User: A proline in a loop of my target, an acyl carrier protein from Micromonosporaceae, sits against all three CDRs of my nanobody binder.

Target: MTHDDDLLAIVRSAVAEVADGHPVTDDTPLIAERVVDSLSLLSLVARLEQRLPVRIGDSDVLPGNFASIRAIHRFLRDKISHAV

Starting binder: QVQLVESGGGSVQAGGSLRLSCAASGNTSSIKVFGWFRQAPGKEREGVAALIPVLSETYYADSVKGRFTVSLDNAKNTVYLQMNSLKPEDTALYYCAAIVDVNGRGWGDEAAYNYWGQGTQVTVSA

The predicted pose of the binder on its target:
């Protein structure tokens, strides 16, 4: 299992926790299909920040970043990889 | 709440190897990132390597890539820095550091880290 798989697995788990039993795939449109609403999005952000070395501010919460598990994974990978 | 203690520093000739250890204690489950920094005389402290435990991911400064390896023994809460092919330029005081409270800065920024060890001296002679 690669390091990318571990981050993706964390994203999948966090989304599953807020999706309340709804089946999702990596490409499920989370917002468009209302798998995630504004309250569950806040919970999702909190869960990700709890486990990962990232800070997700209001300016990061964009439709493109949170549209699907795959989009969230890409967004977090970019955020984690940008060292100062 | 987190304590970090480095060991394994010493003197070695160029081309040699050393392994540094950093024993973590206290609330170690809260650690998001382990980092290694170094400060050569007259220079600013700089990031050397980092490890993200939950991802098993490692990051390195360009100057040490291919020569240094960071690893973690979860059972002992101990982070290692294996330093191979050492150069006189690697001479520095080496620090272990940990991020617990994430502030959005990158792994190589010392301002990102909440806890620091006392440092261990590495001296590489020509």
């Amino acid at each position: 299992m690669t390091h990318d798989d571990d981050l993706l697995a964390i994203v999948r788990s966090a989304v599953a926790e807020v999706a309340d039993g709804h089946p999702v795939t990596d490409d499920t449109p989370l917002i468009a299909e209302r798998v995630v609403d504004s309250l569950s999005l806040l919970s999702l952000v909190a869960r990700l920040e709890q486990r990962l070395p990232v800070r997700i501010g209001d300016s990061d919460v964009l439709p493109g970043n949170f549209a699907s598990i795959r989009a969230i994974h890409r967004f977090l990978r970019d955020k984690i990889s940008h060292a100062v | 709440q987190v304590q970090l203690v480095e060991s394994g520093g010493g003197s070695v000739q160029a081309g040699g190897s050393l392994r540094l250890s950093c024993a973590a204690s206290g609330n170690t489950s809260s650690i998001k990132v382990f980092g290694w920094f170094r400060q050569a005389p007259g220079k600013e402290r700089e990031g050397v390597a980092a490890l993200i435990p939950v991802l098993s991911e490692t990051y390195y400064a360009d100057s040490v890539k291919g020569r240094f390896t960071v690893s973690l023994d979860n059972a002992k809460n101990t982070v290692y820095l294996q330093m191979n092919s050492l150069k006189p330029e690697d001479t520095a005081l080496y620090y272990c550091a940990a991020i617990v409270d994430v502030n959005g800065r990158g792994w190589g920024d010392e301002a990102a880290y909440n806890y620091w060890g006392q440092g261990t001296q590495v001296t590489v002679s020509a």

How should I read the trials?

Expert: That proline is the target's P53, with numbering sequential along each chain rather than by an antibody scheme. Every binding verdict here comes from computed structures, not from measurement. Each trial is compared with the reference, the best design so far.

User: The binder's CDR2 rests I52 on target P53, and L55 on target D6, L7 and L52. Tell me whether I52→F + L55→E binds better or worse.

Expert: Far worse, by prediction. No reliable pose emerges. Glutamate would put charge against two leucines and near the acidic D6, though the bulkier phenylalanine may also hurt.

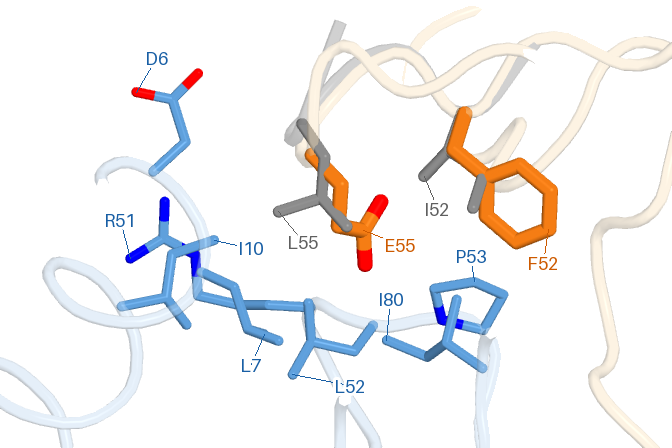
I52→F + L55→E overlaid on the reference pose near target L7, L52 and P53, with old side chains gray, new ones orange and target residues blue. Dashes in these pictures mark polar contacts in a single prediction; a bond that most other predictions lack is treated as absent in the text.

User: In CDR3, G106 only grazes the target's H82, A83 and V84. What does L55→Y + G106→S do to affinity?

Expert: It lowers predicted affinity sharply. The complex has no dependable arrangement. Tyrosine may be too large for the leucine's niche, but serine's share is unknown.

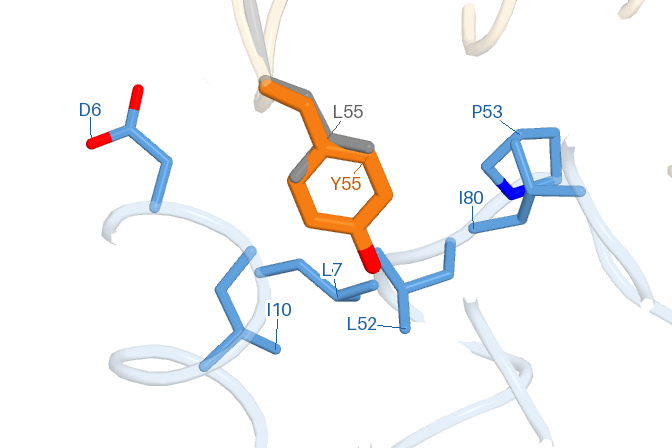
L55→Y overlaid on the reference pose near target D6, L7 and L52.

User: E57 in CDR2 touches target H3 and forms a salt bridge with target R77. After E57→Y + G106→Y, does the binder attach better?

Expert: Yes, it is predicted to, and this becomes the reference. Y57 trades the salt bridge for packing on target H3 and L7. Y106 only brushes the target's tail, but binder I99 and V102 now reach V84 there. Added nonpolar contact may explain the gain.

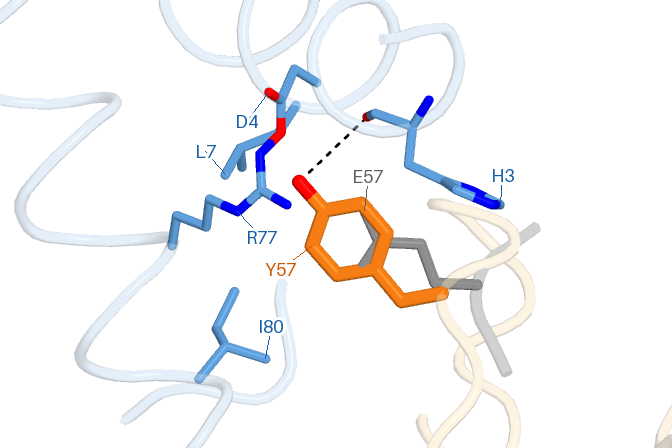
E57→Y near target H3, L7 and R77.

User: With I99 of CDR3 against target V84 and L55 in its original niche, does L55→Y + I99→W make a better binder?

Expert: No, a far worse one in the model. It finds no convincing pose. L55→Y has now failed with different partners, suggesting crowding, although tryptophan adds bulk too.

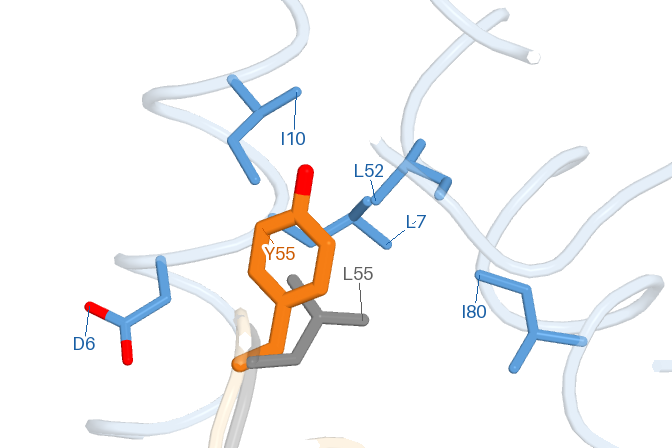
L55→Y overlaid on the reference pose near target L7, I10 and L52.

User: K32 in CDR1 hydrogen-bonds to the target's Q50 backbone. V102 in CDR3 contacts target P53, V54 and V84, with a backbone bond to target R55. Is K32→R + V102→L better or worse?

Expert: Far worse, computationally. The placement becomes uncertain. Both edits preserve chemistry while enlarging the side chain, so fit around this target loop may be tight.

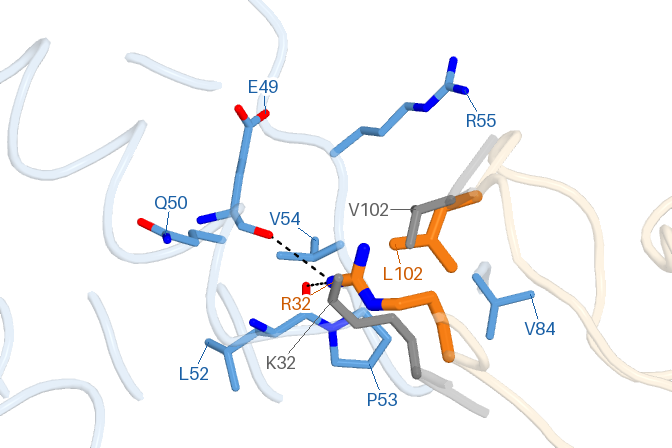
K32→R + V102→L near target Q50, P53 and V54.

User: S56 in CDR2 has no steady contact, while R105 in CDR3 bonds backbone to backbone with target V84. How does S56→D + R105→I affect affinity?

Expert: Predicted affinity drops steeply. D56 picks up target H3, but I105 makes no lasting contact, and binder I99 and V102 lose V84. A loosened hold on the tail is the likely cost.

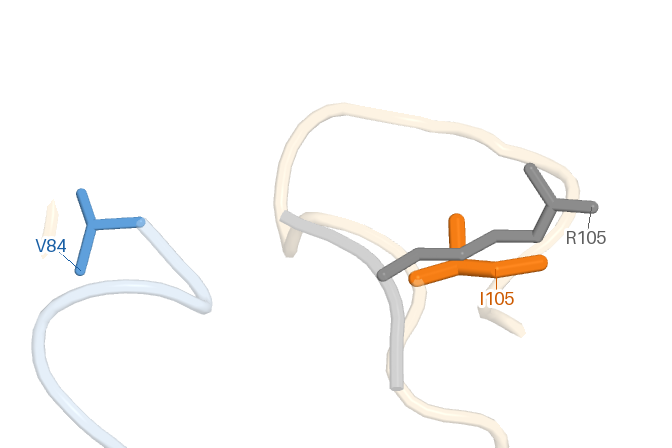
R105→I beside target V84.

User: In CDR3, D101 makes no steady contact and W107 skims target S81 and V84. Does the binder attach better after D101→N + W107→F?

Expert: Yes, the prediction improves, and both edits enter the reference. F107 packs against target V84, where its smaller ring may sit more easily. N101 still has no stable contact, so any contribution is probably indirect.

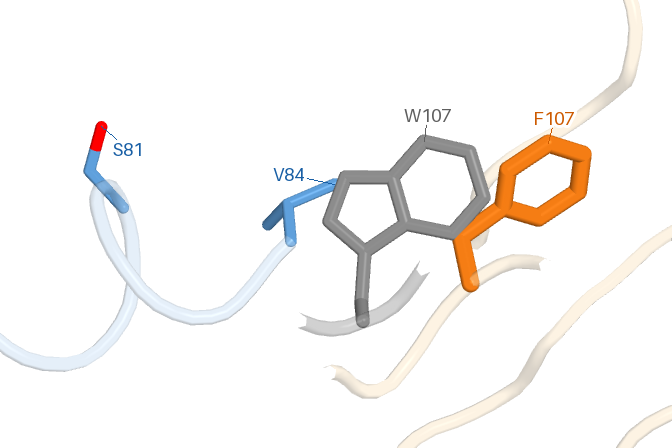
W107→F near target S81 and V84.

User: V102 now touches target P53 and bonds through its backbone to target R55, while F107 lies on V84. Does V102→I + F107→Y improve the binder?

Expert: No, it is predicted to be far worse. I102 packs on target P53, V54 and R55, and Y107 hydrogen-bonds to P53 and A83. Binder K32, Y57 and R105 each lose a contact, so the larger residues may shift the interface.

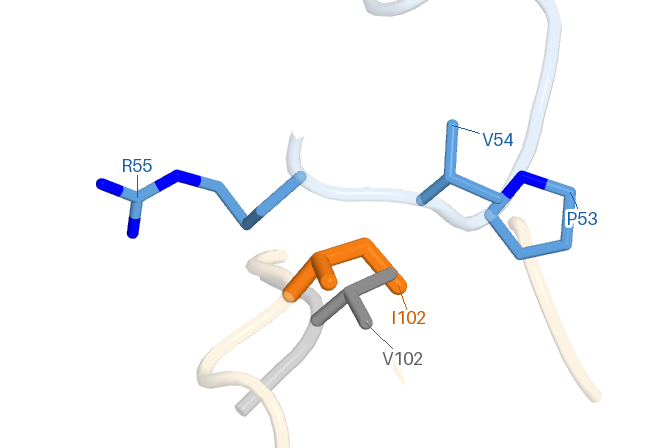
V102→I near target P53, V54 and R55.

User: N103 in CDR3 grazes target R55. Y106 now packs on target P53, I80, A83 and V84, and hydrogen-bonds to the P53 and A83 backbones. Is N103→P + Y106→K better or worse?

Expert: Worse, by prediction. P103 has no steady contact, and K106 only touches target A83 and bonds to the H82 backbone. Lysine probably cannot cover the ring's nonpolar surface, and proline may constrain the loop.

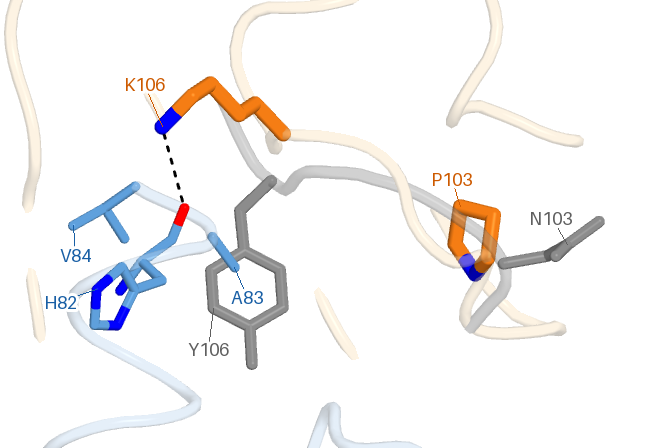
N103→P + Y106→K near target H82, A83 and V84, with the old binder overlaid on the new pose.

User: Y57 lies against target H3 and I80, and Y106 spans P53 and the tail. What does Y57→D + Y106→W do to affinity?

Expert: It lowers modelled affinity. D57 forms a salt bridge with target R77 and bonds to H3, but W106 lacks tyrosine's I80 contact and its bond to P53. Those losses may outweigh the bridge.

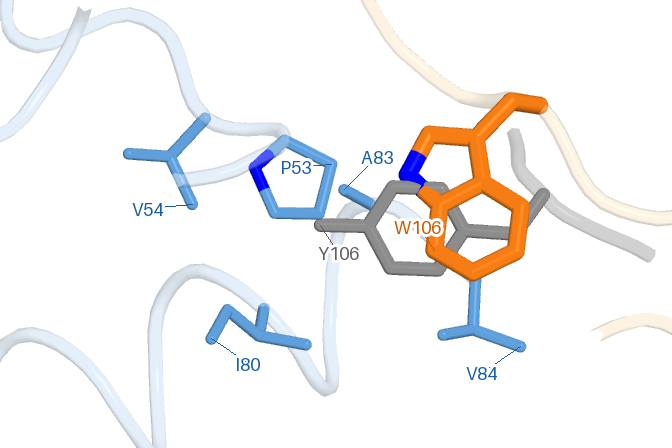
Y106→W near target P53, I80, A83 and V84.

User: R105 packs on target A83 and V84 and bonds to the H82 and V84 backbones, and F107 also touches V84. Does the binder attach better after R105→I + F107→T?

Expert: No, it is expected to attach far less well. T107 hydrogen-bonds to target A83 but gives up the V84 packing, and I105 again disengages. Isoleucine probably lacks arginine's reach and hydrogen-bond donors.

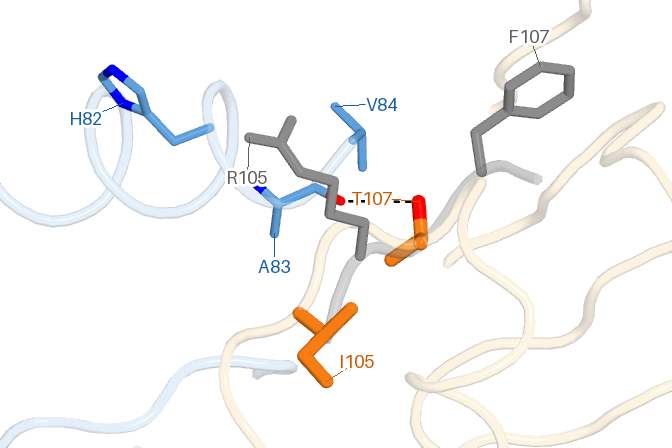
R105→I + F107→T near target H82, A83 and V84.

User: L55 still sits among target D6, L7 and L52, and F107 on V84. Does L55→P + F107→V make a better binder?

Expert: No, the prediction is far worse. No credible pose remains. Both replacements are smaller and could leave gaps, and proline may also distort CDR2.

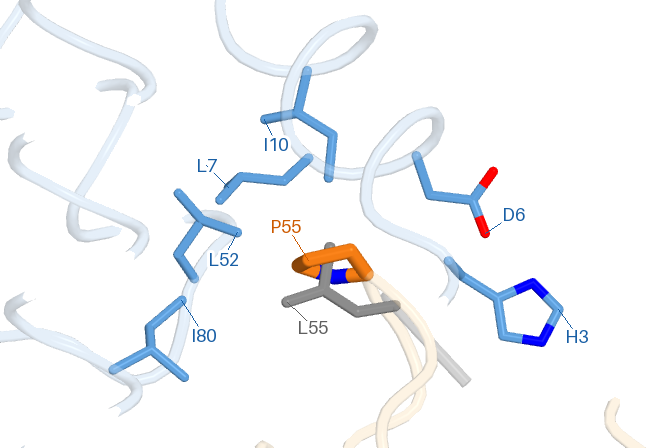
L55→P overlaid on the reference pose near target D6, L7 and L52.

User: Y57 touches target H3 and I80, and N103 just reaches target R55. Tell me whether Y57→E + N103→S binds better or worse.

Expert: Better, by prediction, making it the new reference. E57 restores the salt bridge with target R77, S103 remains marginal, and binder V33 regains P53. The bridge may help, although aspartate made it in a losing design. The reversion also hints that G106→Y drove the earlier gain.

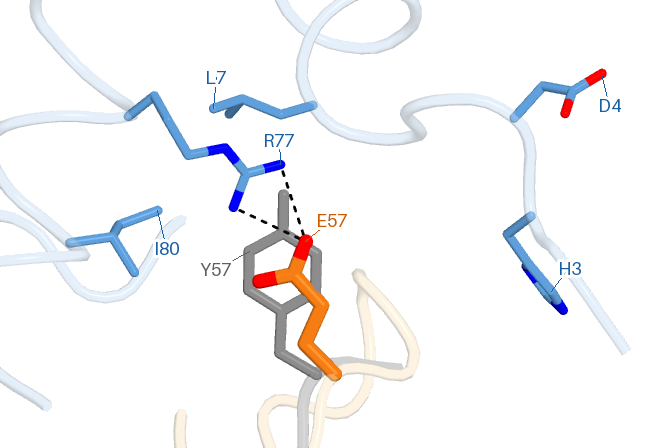
Y57→E near target H3, R77 and I80.

User: K32 now packs on target R51 and P53, and Y106 on V84. What does K32→D + Y106→F do to affinity?

Expert: Predicted affinity falls a long way. The binder has no trustworthy placement. Aspartate is shorter than lysine and brings negative charge near target E49, which seems more disruptive than losing a hydroxyl.

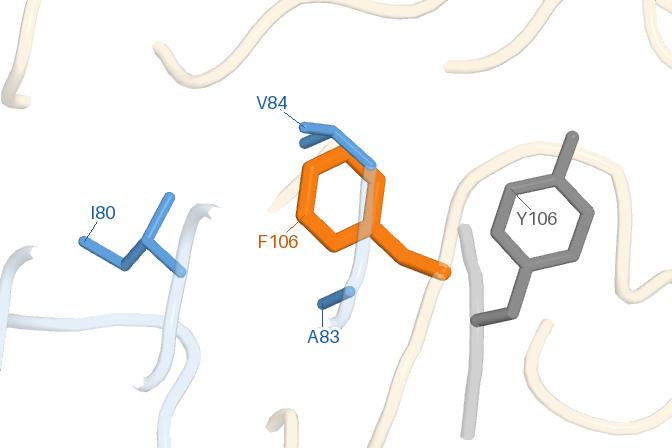
Y106→F overlaid on the reference pose near target I80, A83 and V84.

User: V102 lies on target P53 and V54. F107 covers target P53, A83 and V84, with a backbone bond to A83. After V102→I + F107→L, does the binder attach better?

Expert: No, far less well in the model. I102 adds target R55, but L107 loses P53, and binder K32 loses R51 and P53. As before, the larger residue at 102 may displace its neighbours.

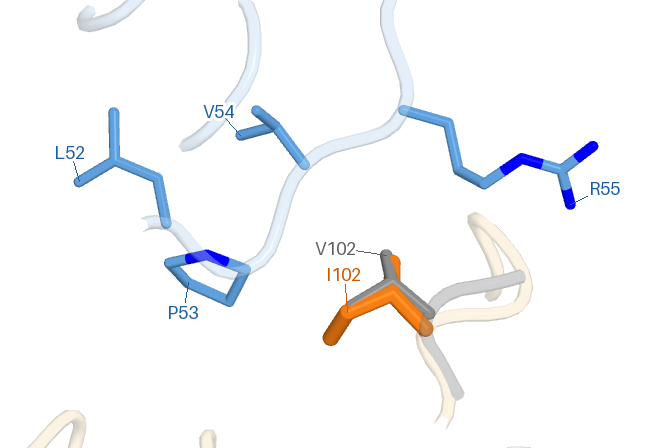
V102→I near target P53, V54 and R55.

User: With Y106 on target V84 and F107 spanning P53 and the tail, does Y106→I + F107→E improve the binder?

Expert: No, it is computed to be far worse. Both new residues merely brush the tail, around target H82. Removing both rings and adding charge probably leaves this nonpolar patch uncovered.

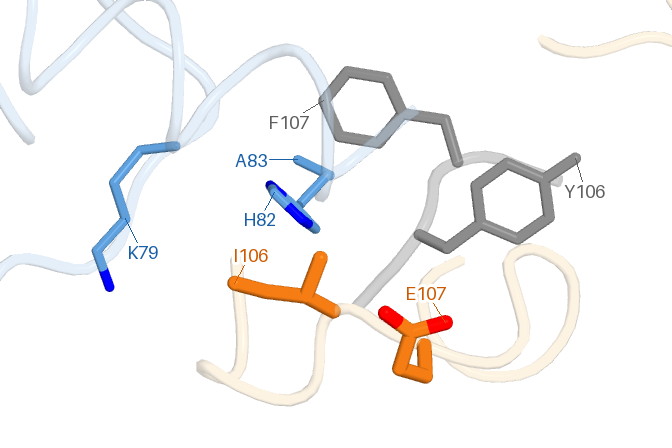
Y106→I + F107→E near target H82 and A83, with the old binder overlaid on the new pose.

User: Starting from those same contacts, is Y106→F + F107→L better or worse?

Expert: Neither; predicted binding is about equal, so the reference stays. F106 takes over the packing on target P53 and A83 and the A83 backbone bond, while L107 recedes. One ring apparently suffices. This casts suspicion on K32→D and V102→I, these edits' earlier partners, though compensation is possible.

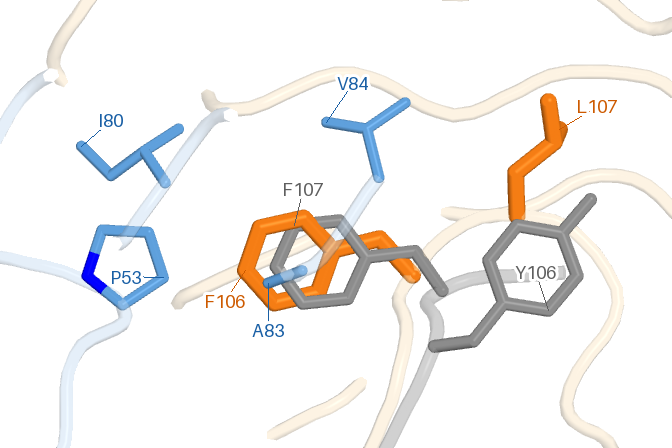
Y106→F + F107→L near target P53, A83 and V84, with the old binder overlaid on the new pose.

User: Which design is best overall?

Expert: The one carrying D101→N + N103→S + G106→Y + W107→F, with E57 restored. It is predicted to bind far better than the start, with a confident interface.

Final binder: QVQLVESGGGSVQAGGSLRLSCAASGNTSSIKVFGWFRQAPGKEREGVAALIPVLSETYYADSVKGRFTVSLDNAKNTVYLQMNSLKPEDTALYYCAAIVNVSGRYFGDEAAYNYWGQGTQVTVSA

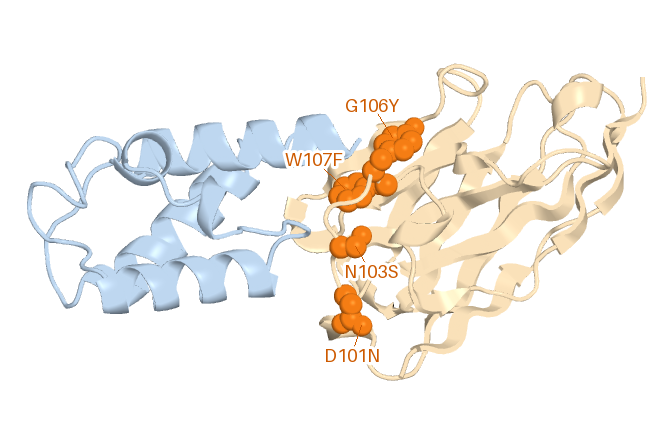
The final complex, with the target pale blue, the binder pale orange and side chains that differ from the start as orange spheres.

User: What does this target want from a binder?

Expert: The predictions favor nonpolar cover for target P53, supplied by binder V33, I52, V102, F107 and probably the stem of K32. They favor binder L55 against target L7 and L52, binder V54 on target I10, and E57 opposite target R77, though tyrosine is workable there. The target's tail, A83 and V84, suits phenylalanine or tyrosine at binder position 106, with phenylalanine at 107, or leucine beside F106.

Because edits came in pairs, individual blame is inferred. Still, the predictions argue against replacing binder K32 or L55, enlarging V102, swapping R105 for isoleucine, or putting charge at 106 or 107.